Designing a minibinder for an Acidobacteriota endonuclease domain

A surface made largely of loops and strands poses a mixed chemical problem: a binder must cover nonpolar side chains while accommodating the charges and backbone groups between them. Here that surface belonged to a putative restriction endonuclease domain-containing protein from unclassified Acidobacteriota, and the binder had 84 residues. All structures and changes in binding described here were predicted, and none was measured.

Target sequence: MEGAPERVRMTYDDLLALPDDGLRHELIDGEHFVSPSPGSAHQLIVGNLYLQIATFLREHPMGVVMLAPFDIVISRYDVVEPDLIYFSSERFKTTVGEKNAQGPPDLAIEVLSPSTRRRDEILKRRLYERSGVAEYWVVDPEIETIKVYVVQDGKYRLASELSREYEAMLSTPLLPGLTVPLAAVFQLP

Starting binder: MSSEERYKELEEMAKELLEKSKSMTIDEKIKEVLDMLNRLLEIKSDDFEAFVEVAKEALKILAPYPALQEHLFKRNIERYKEQR

Predicted complex (target, then binder):
């Protein structure tokens, strides 16, 4: 860049140079973020949604759903660990290695927590948009909603905002035939 | 403000941040260090020795992470040289 000096940014190699502290480490445009271990409600909601998708995939094999922690290396400056990720069978084969994925998933899902809300609603949404992640789901445990962002002409649009209050059902063209009741996602013991 | 005064100002800021760093999380430390290194790159000066001295002061916050410290130092020097 000839106009302004290129900034010093964190890279994936820099993340790998850090000692293991048991926390989630992410990079967005070279900015480093650390997240504490999630609480029980967050973990249960992730598990509920995983069960719905994974059960569907066993009956309709078309891809792989995975849980954090797992590094998604979109670029040397963009390394994230979404709560849930879905790769079509074809993309899984070309993108996912033993230790990380080298490229974006078809679907990323983030379950909000107080410490990550801005990161998930703003920074990650922009990252997934510019990276061509077909769908991005933002799951809000506090108001029991799921926002579905879908890429169209290189830009995200909010295709739906679903609520447990209205007994909503979640579906996606990425997983034809999947129907997920929001009540099942947000059910806690 | 002259480049010499800007280097001195950044060096004093780095020393103050080092004192505060005992209460910082690693991501806060990294954020402050990156901010300092990038402010340093904005100073238009050919005084490489002053640049290196201030960069080393800023990186003291990352002393518990010597591999990261070395990575960022080298990258900061590379960026300095690319601008000159």
């Amino acid at each position: 860049m000839e106009g302004a000096p290129e900034r010093v940014r964190m890279t994936y190699d820099d993340l790998l140079a850090l000692p293991d502290d048991g926390l989630r480490h992410e990079l967005i445009d070279g900015e480093h973020f650390v997240s504490p271990s999630p609480g029980s409600a967050h973990q249960l909601i992730v598990g509920n949604l995983y069960l719905q998708i994974a059960t569907f995939l066993r009956e309709h094999p078309m891809g792989v759903v995975m849980l954090a922690p797992f590094d998604i290396v979109i670029s040397r400056y963009d390394v994230v660990e979404p709560d849930l990720i879905y790769f079509s069978s074809e993309r899984f084969k070309t993108t996912v290695g033993e230790k990380n994925a080298q490229g974006p998933p078809d679907l990323a899902i983030e379950v909000l927590s107080p410490s990550t809300r801005r990161r998930d609603e703003i920074l990650k949404r922009r990252l997934y948009e510019r990276s061509g992640v077909a769908e991005y789901w933002v799951v809000d445990p506090e108001i029991e909603t799921i926002k579905v962002y879908v890429v169209q002409d290189g830009k995200y649009r909010l295709a739906s905002e679903l609520s447990r209050e209205y007994e909503a059902m979640l579906s996606t063209p990425l997983l034809p035939g999947l129907t997920v009741p929001l009540a099942a996602v947000f059910q806690l013991p | 403000m002259s480049s010499e005064e800007r280097y001195k100002e950044l060096e004093e800021m780095a020393k103050e941040l080092l004192e505060k760093s005992k209460s910082m999380t690693i991501d806060e430390k990294i954020k402050e260090v990156l901010d300092m290194l990038n402010r340093l790159l904005e100073i238009k000066s050919d005084d490489f020795e002053a640049f290196v001295e201030v960069a080393k002061e800023a990186l003291k916050i990352l002393a518990p992470y010597p591999a990261l410290q070395e990575h960022l130092f080298k990258r900061n020097i590379e960026r300095y040289k690319e601008q000159r």

In the starting model, the binder's second helix lay against target V8, M10, L18, H32 and V34. Its fourth helix ran from target L18 and D14 toward the loop at P5 to R9. Each variant was made from the running best, initially the starting binder, and compared with it.

1. The first edit was D27->M, and predicted binding held about level. In the binder's second helix, D27 had rested against target H32 and V34, whereas methionine lay against F33 and V34. The nonpolar chain apparently traded one contact for another of similar worth, and the edit was not kept.

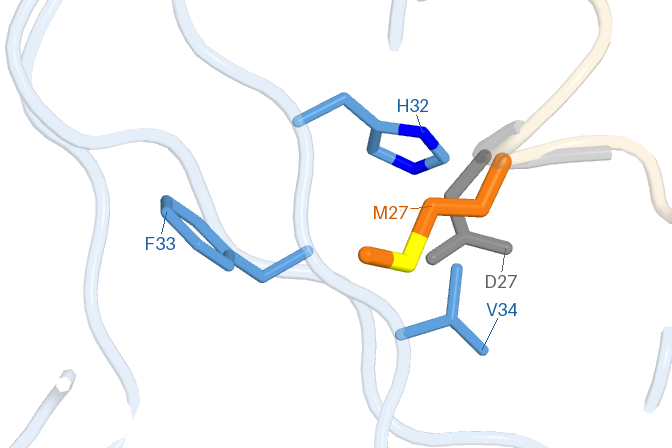
D27->M beside target H32, F33 and V34, with the old side chain gray, the new one orange and target residues blue. Only one of the repeated predictions is pictured each time, with dashes for its possible hydrogen bonds; the text goes by what most predictions agree on, which may be fewer bonds.

2. The model suggested that L68->F left affinity far lower than before. This fourth-helix leucine had fitted against target M10, D14 and L18, but the variant could not be docked with confidence. The rigid ring was probably too large for that space, so leucine stayed.

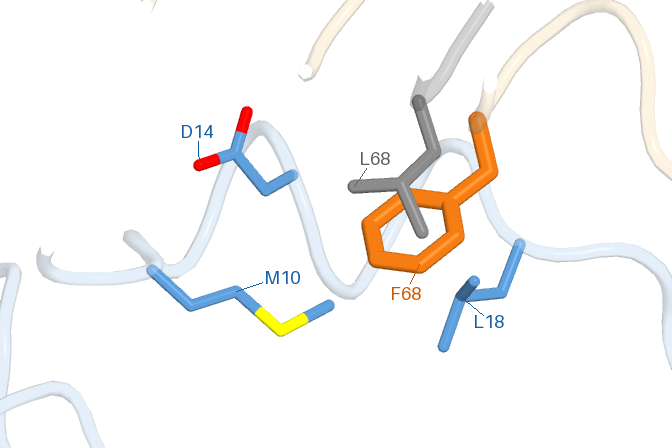
L68->F near target M10, D14 and L18.

3. Swapping in H71->N gave a stronger predicted binder. Histidine and asparagine each made a hydrogen bond from the fourth helix to target D14, so the contacts did not explain the gain. The smaller amide may have met the carboxylate at a better angle. This variant became the running best.

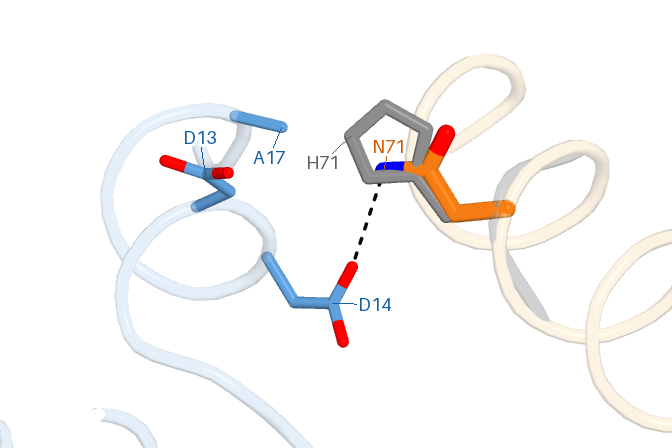
H71->N near target D13, D14 and A17.

4. Modelling L41->K suggested much poorer binding. The second-helix leucine had only grazed target V8, while lysine lay along P5, R7 and V8 and hydrogen-bonded to the backbone of E6. Binder L34 lost its contact with V8 as L37 gained one. Placing a positive charge near target R7 may have cost more than the added contacts returned, and the edit was dropped.

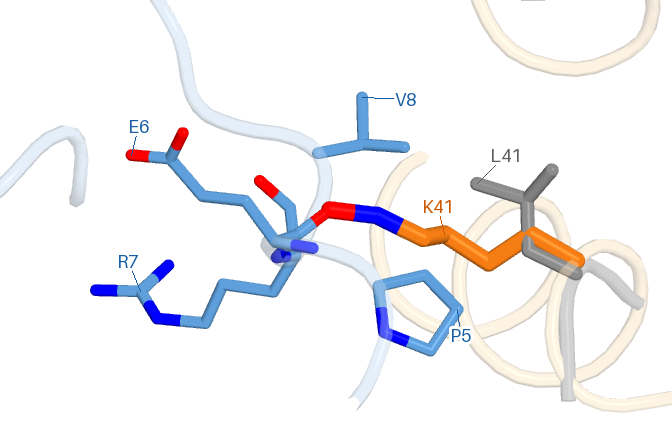
L41->K beside target P5, E6, R7 and V8.

5. Predicted binding by the variant with N38->S, N76->E, R79->N and Q83->Y resembled that of the running best. Serine preserved the hydrogen bond to the target's V8 backbone, but positions 38 and 76 lost close contact with that residue, and position 79 lost a salt bridge to target E6. Tyrosine spread over target G3, A4 and P5. Gains and losses may have cancelled, and none of the edits was retained.

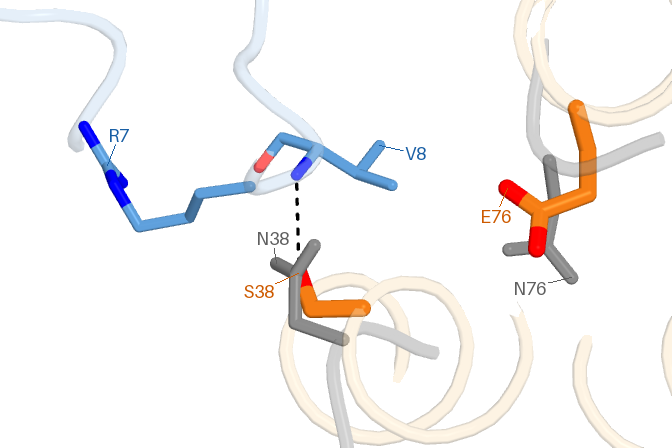
N38->S and N76->E near target R7 and V8.

6. Introduced together, I26->E, D27->S, N76->S and Q83->G improved the computed affinity. In the second helix, glutamate kept isoleucine's contact with target L18 and added H32, despite approaching the like charge of D21. Serine 27 gave up target V34 but gained a hydrogen bond to H32. In the fourth helix, S76 and G83 only skimmed the target, and R79 exchanged its salt bridge with target E6 for contact with V8. The bond to H32 was a plausible contributor, but no single edit could be credited. All four were carried forward.

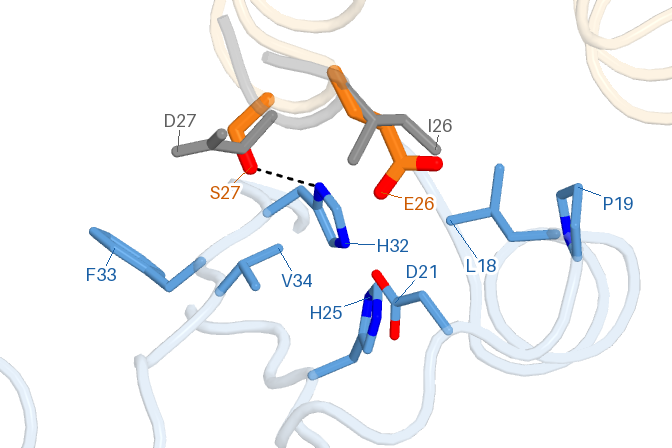
I26->E and D27->S near target L18, D21, H32 and V34.

7. The next edit was I30->F, and predicted binding improved. Isoleucine had reached from the second helix to target M10 and H32, and phenylalanine extended to L18 as well. Binder L34 and L68 gained contact with M10, while E26 and Y65 relinquished L18. The ring probably filled this largely nonpolar patch more completely, and the variant became the running best.

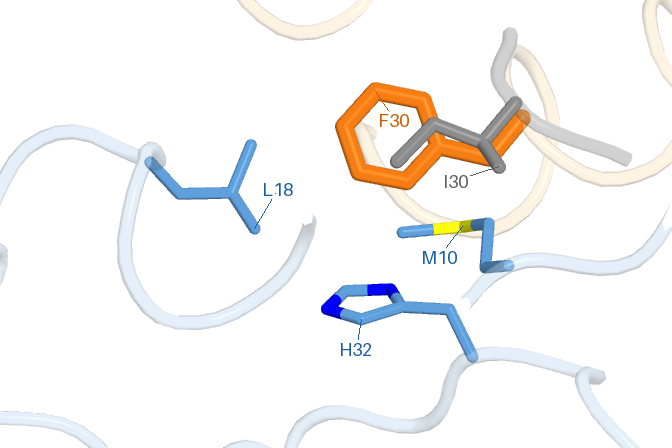
I30->F among target M10, L18 and H32.

8. The model suggested that F30->H, N71->H, R75->A and G83->D left affinity far lower, with no reliable binding position. The edits put a polar ring in the nonpolar patch, reversed the favorable asparagine edit and added a charge near the binder's end. They also removed R75, which had lain against target V8, bonded to the R9 backbone and formed a salt bridge with D14. Their separate costs were unknown, and all were discarded.

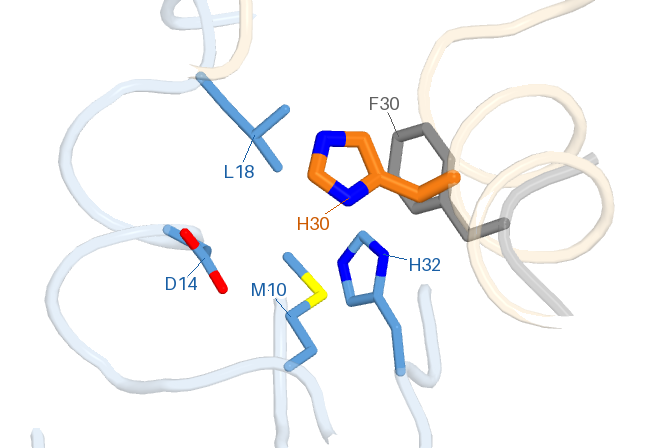
F30->H near target M10, D14, L18 and H32.

9. Swapping in N38->D gave a weaker predicted binder. Like asparagine, aspartate lay against target R7 and bonded to the V8 backbone, but it no longer packed against V8, and neither did binder R79. A carboxylate is costly to remove from water and cannot donate a hydrogen bond, which may have suited this stretch of backbone poorly. Asparagine stayed.

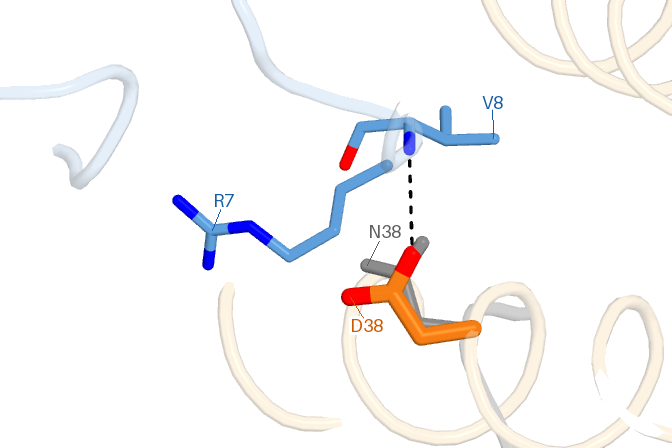
N38->D beside target R7 and V8.

10. Modelling S27->F, N38->G, R75->Y and G83->Y suggested much poorer binding. The binder shifted, and F27 lay against target L15, L18, H25 and H32 without serine's hydrogen bonds, while F30 lost H32. Glycine gave up the bond to the target's V8 backbone, and Y75 kept V8 but lost the polar links to R9 and D14. Y83 reached target M1 and P5. The new packing apparently could not replace the lost anchors, and the variant was set aside.

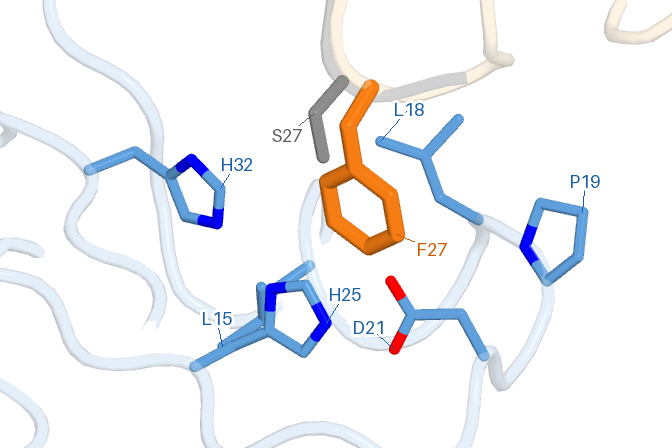
S27->F near target L15, L18, H25 and H32, with the old binder laid onto the new pose.

11. Predicted binding by the variant with N38->G alone trailed that of the running best. Glycine merely brushed target E6 and V8, losing asparagine's packing and its hydrogen bond to the V8 backbone. Glycine also tends to destabilize helices. Either effect could have contributed, and the edit was not kept.

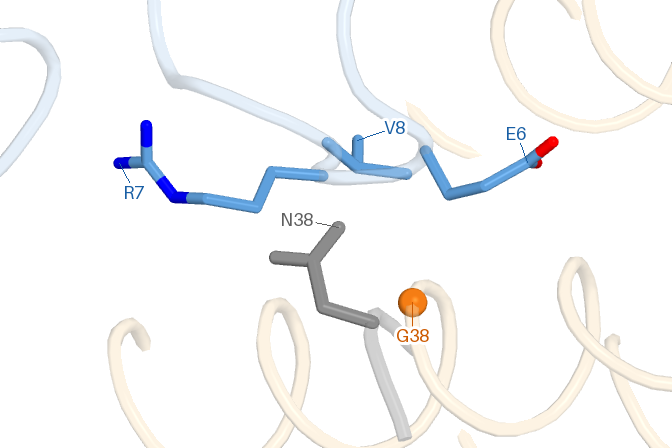
N38->G near target E6, R7 and V8.

12. Introduced together, E26->G, S27->G, N71->F and R75->K severely compromised the computed affinity, and no trustworthy complex emerged. The glycines removed two side chains that had met target H32. Phenylalanine could not hydrogen-bond to target D14, and lysine kept arginine's charge but lacked its branched array of donors. Both helices had probably lost their grip, and the running best stood.

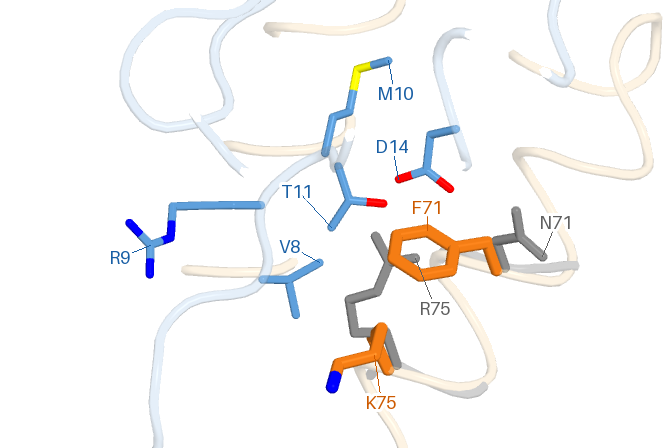
R75->K and N71->F near target V8, R9 and D14, with the variant laid onto the earlier design's pose.

13. Next came L41->I, Y65->W, A67->I and L68->N, and predicted binding worsened sharply. Position 41 remained marginal, the loop tryptophan added target L18 to tyrosine's contact with P19, and I67 settled against target A17. N68 exchanged leucine's packing on target M10 and D14 for a bond to the D14 backbone. Binder N71 lost its bond to D14, and S27 lost its packing and one bond to target H32. These losses plausibly outweighed the added contacts, and the edits were dropped.

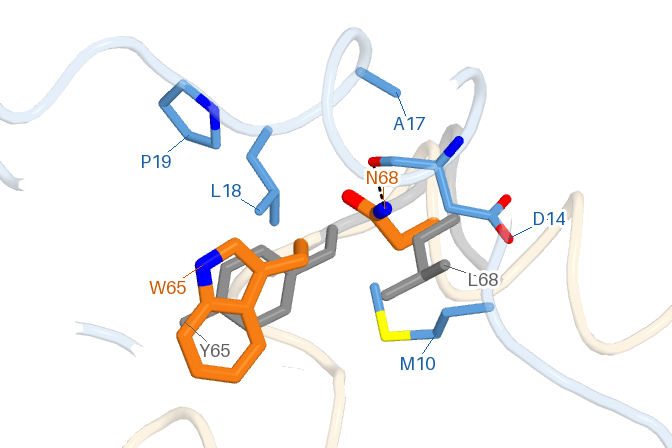
L68->N and Y65->W near target M10, D14, A17, L18 and P19.

14. The model suggested that S27->H, L41->V, L68->K and G83->F left affinity far lower. The binder shifted, and H27 touched target L18, P19, H25 and H32 without serine's hydrogen bonds. K68 left target M10 and D14 for A17, V41 made no lasting contact, and F83 met target E6. As in variant 10, a ring at position 27 accompanied the separation of binder F30 from target H32. This hinted at crowding, though neither variant isolated the cause. Nothing was carried forward.

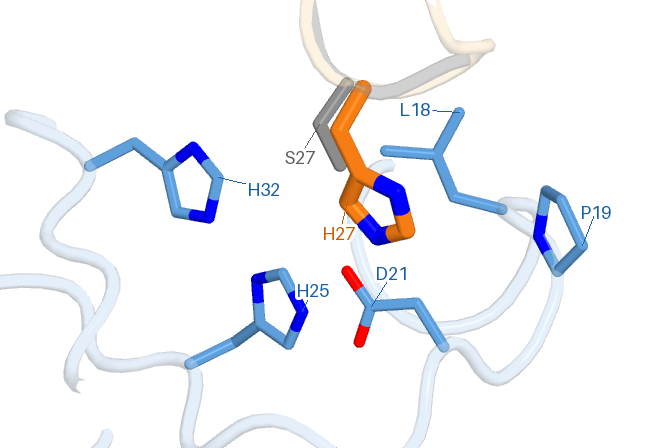
S27->H near target L18, P19, H25 and H32, with the old binder laid onto the new pose.

15. Swapping in F30->Y, L68->F, S76->Y and R79->K gave a far weaker predicted binder, whose placement was uncertain. The edits added a hydroxyl at the nonpolar patch and bulk near target V8, and replaced an arginine that had bonded to the target backbone at E6 and R7. L68->F had been very damaging alone in variant 2, so the other three could not be judged. All were discarded.

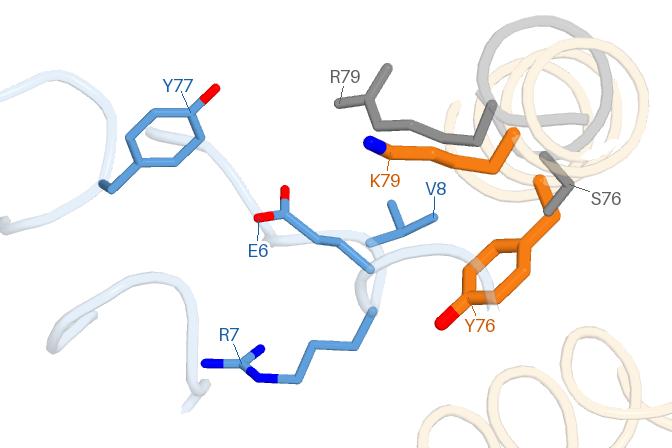
R79->K and S76->Y near target E6, R7, V8 and Y77.

16. Modelling K31->S suggested essentially unchanged binding. The second-helix lysine had formed a salt bridge with target E31, which serine scarcely reached. Water may have screened that charge pair enough to make it dispensable. The running best kept its lysine.

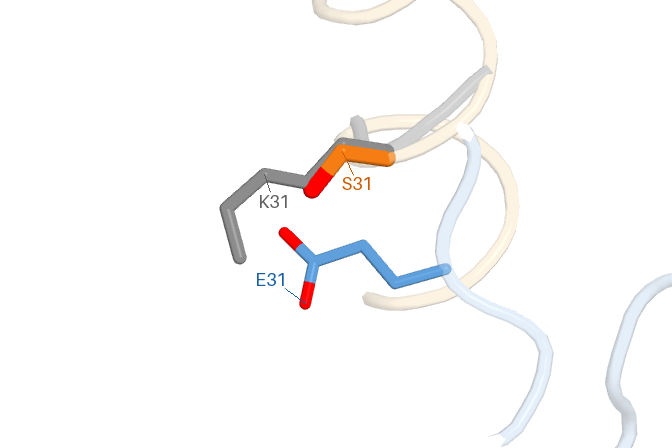
K31->S opposite target E31.

The best design overall was variant 7, predicted to bind far better than the starting binder and modelled with a confident interface. It carried I26->E, D27->S, I30->F, H71->N, N76->S and Q83->G.

Final binder: MSSEERYKELEEMAKELLEKSKSMTESEKFKEVLDMLNRLLEIKSDDFEAFVEVAKEALKILAPYPALQENLFKRSIERYKEGR

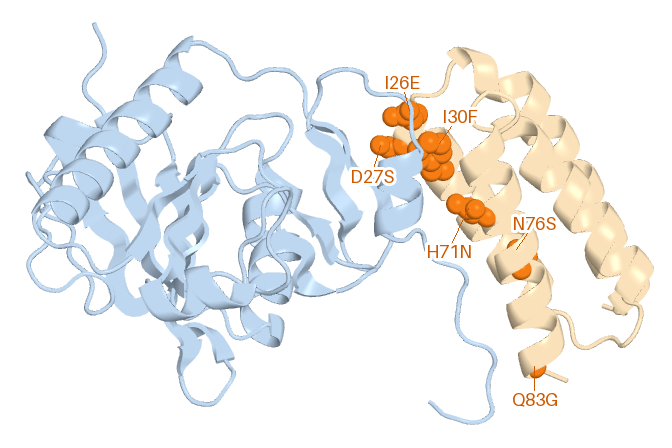
The final complex, with the target pale blue, the binder pale orange and side chains that differ from the start as orange spheres.

The predictions favored a closely fitted nonpolar center: phenylalanine at binder position 30 against target M10, L18 and H32, with leucines at 34 and 68 also meeting M10. Around it they favored neutral amides at 38, for the target's V8 backbone, and at 71, for target D14. The best design also used a small hydrogen-bonding serine at 27 for target H32, and arginines at 75 and 79 for D14 and the E6 to R9 backbone, although these were supported only by combined edits. The salt bridge from binder K31 appeared optional.

The clearest things to avoid were phenylalanine at binder position 68, lysine at 41, and aspartate or glycine at 38, with rings at 27 also suspect. Across these models, the target favored side chains that fitted the available space and preserved its polar pairings over those that simply touched more of its surface.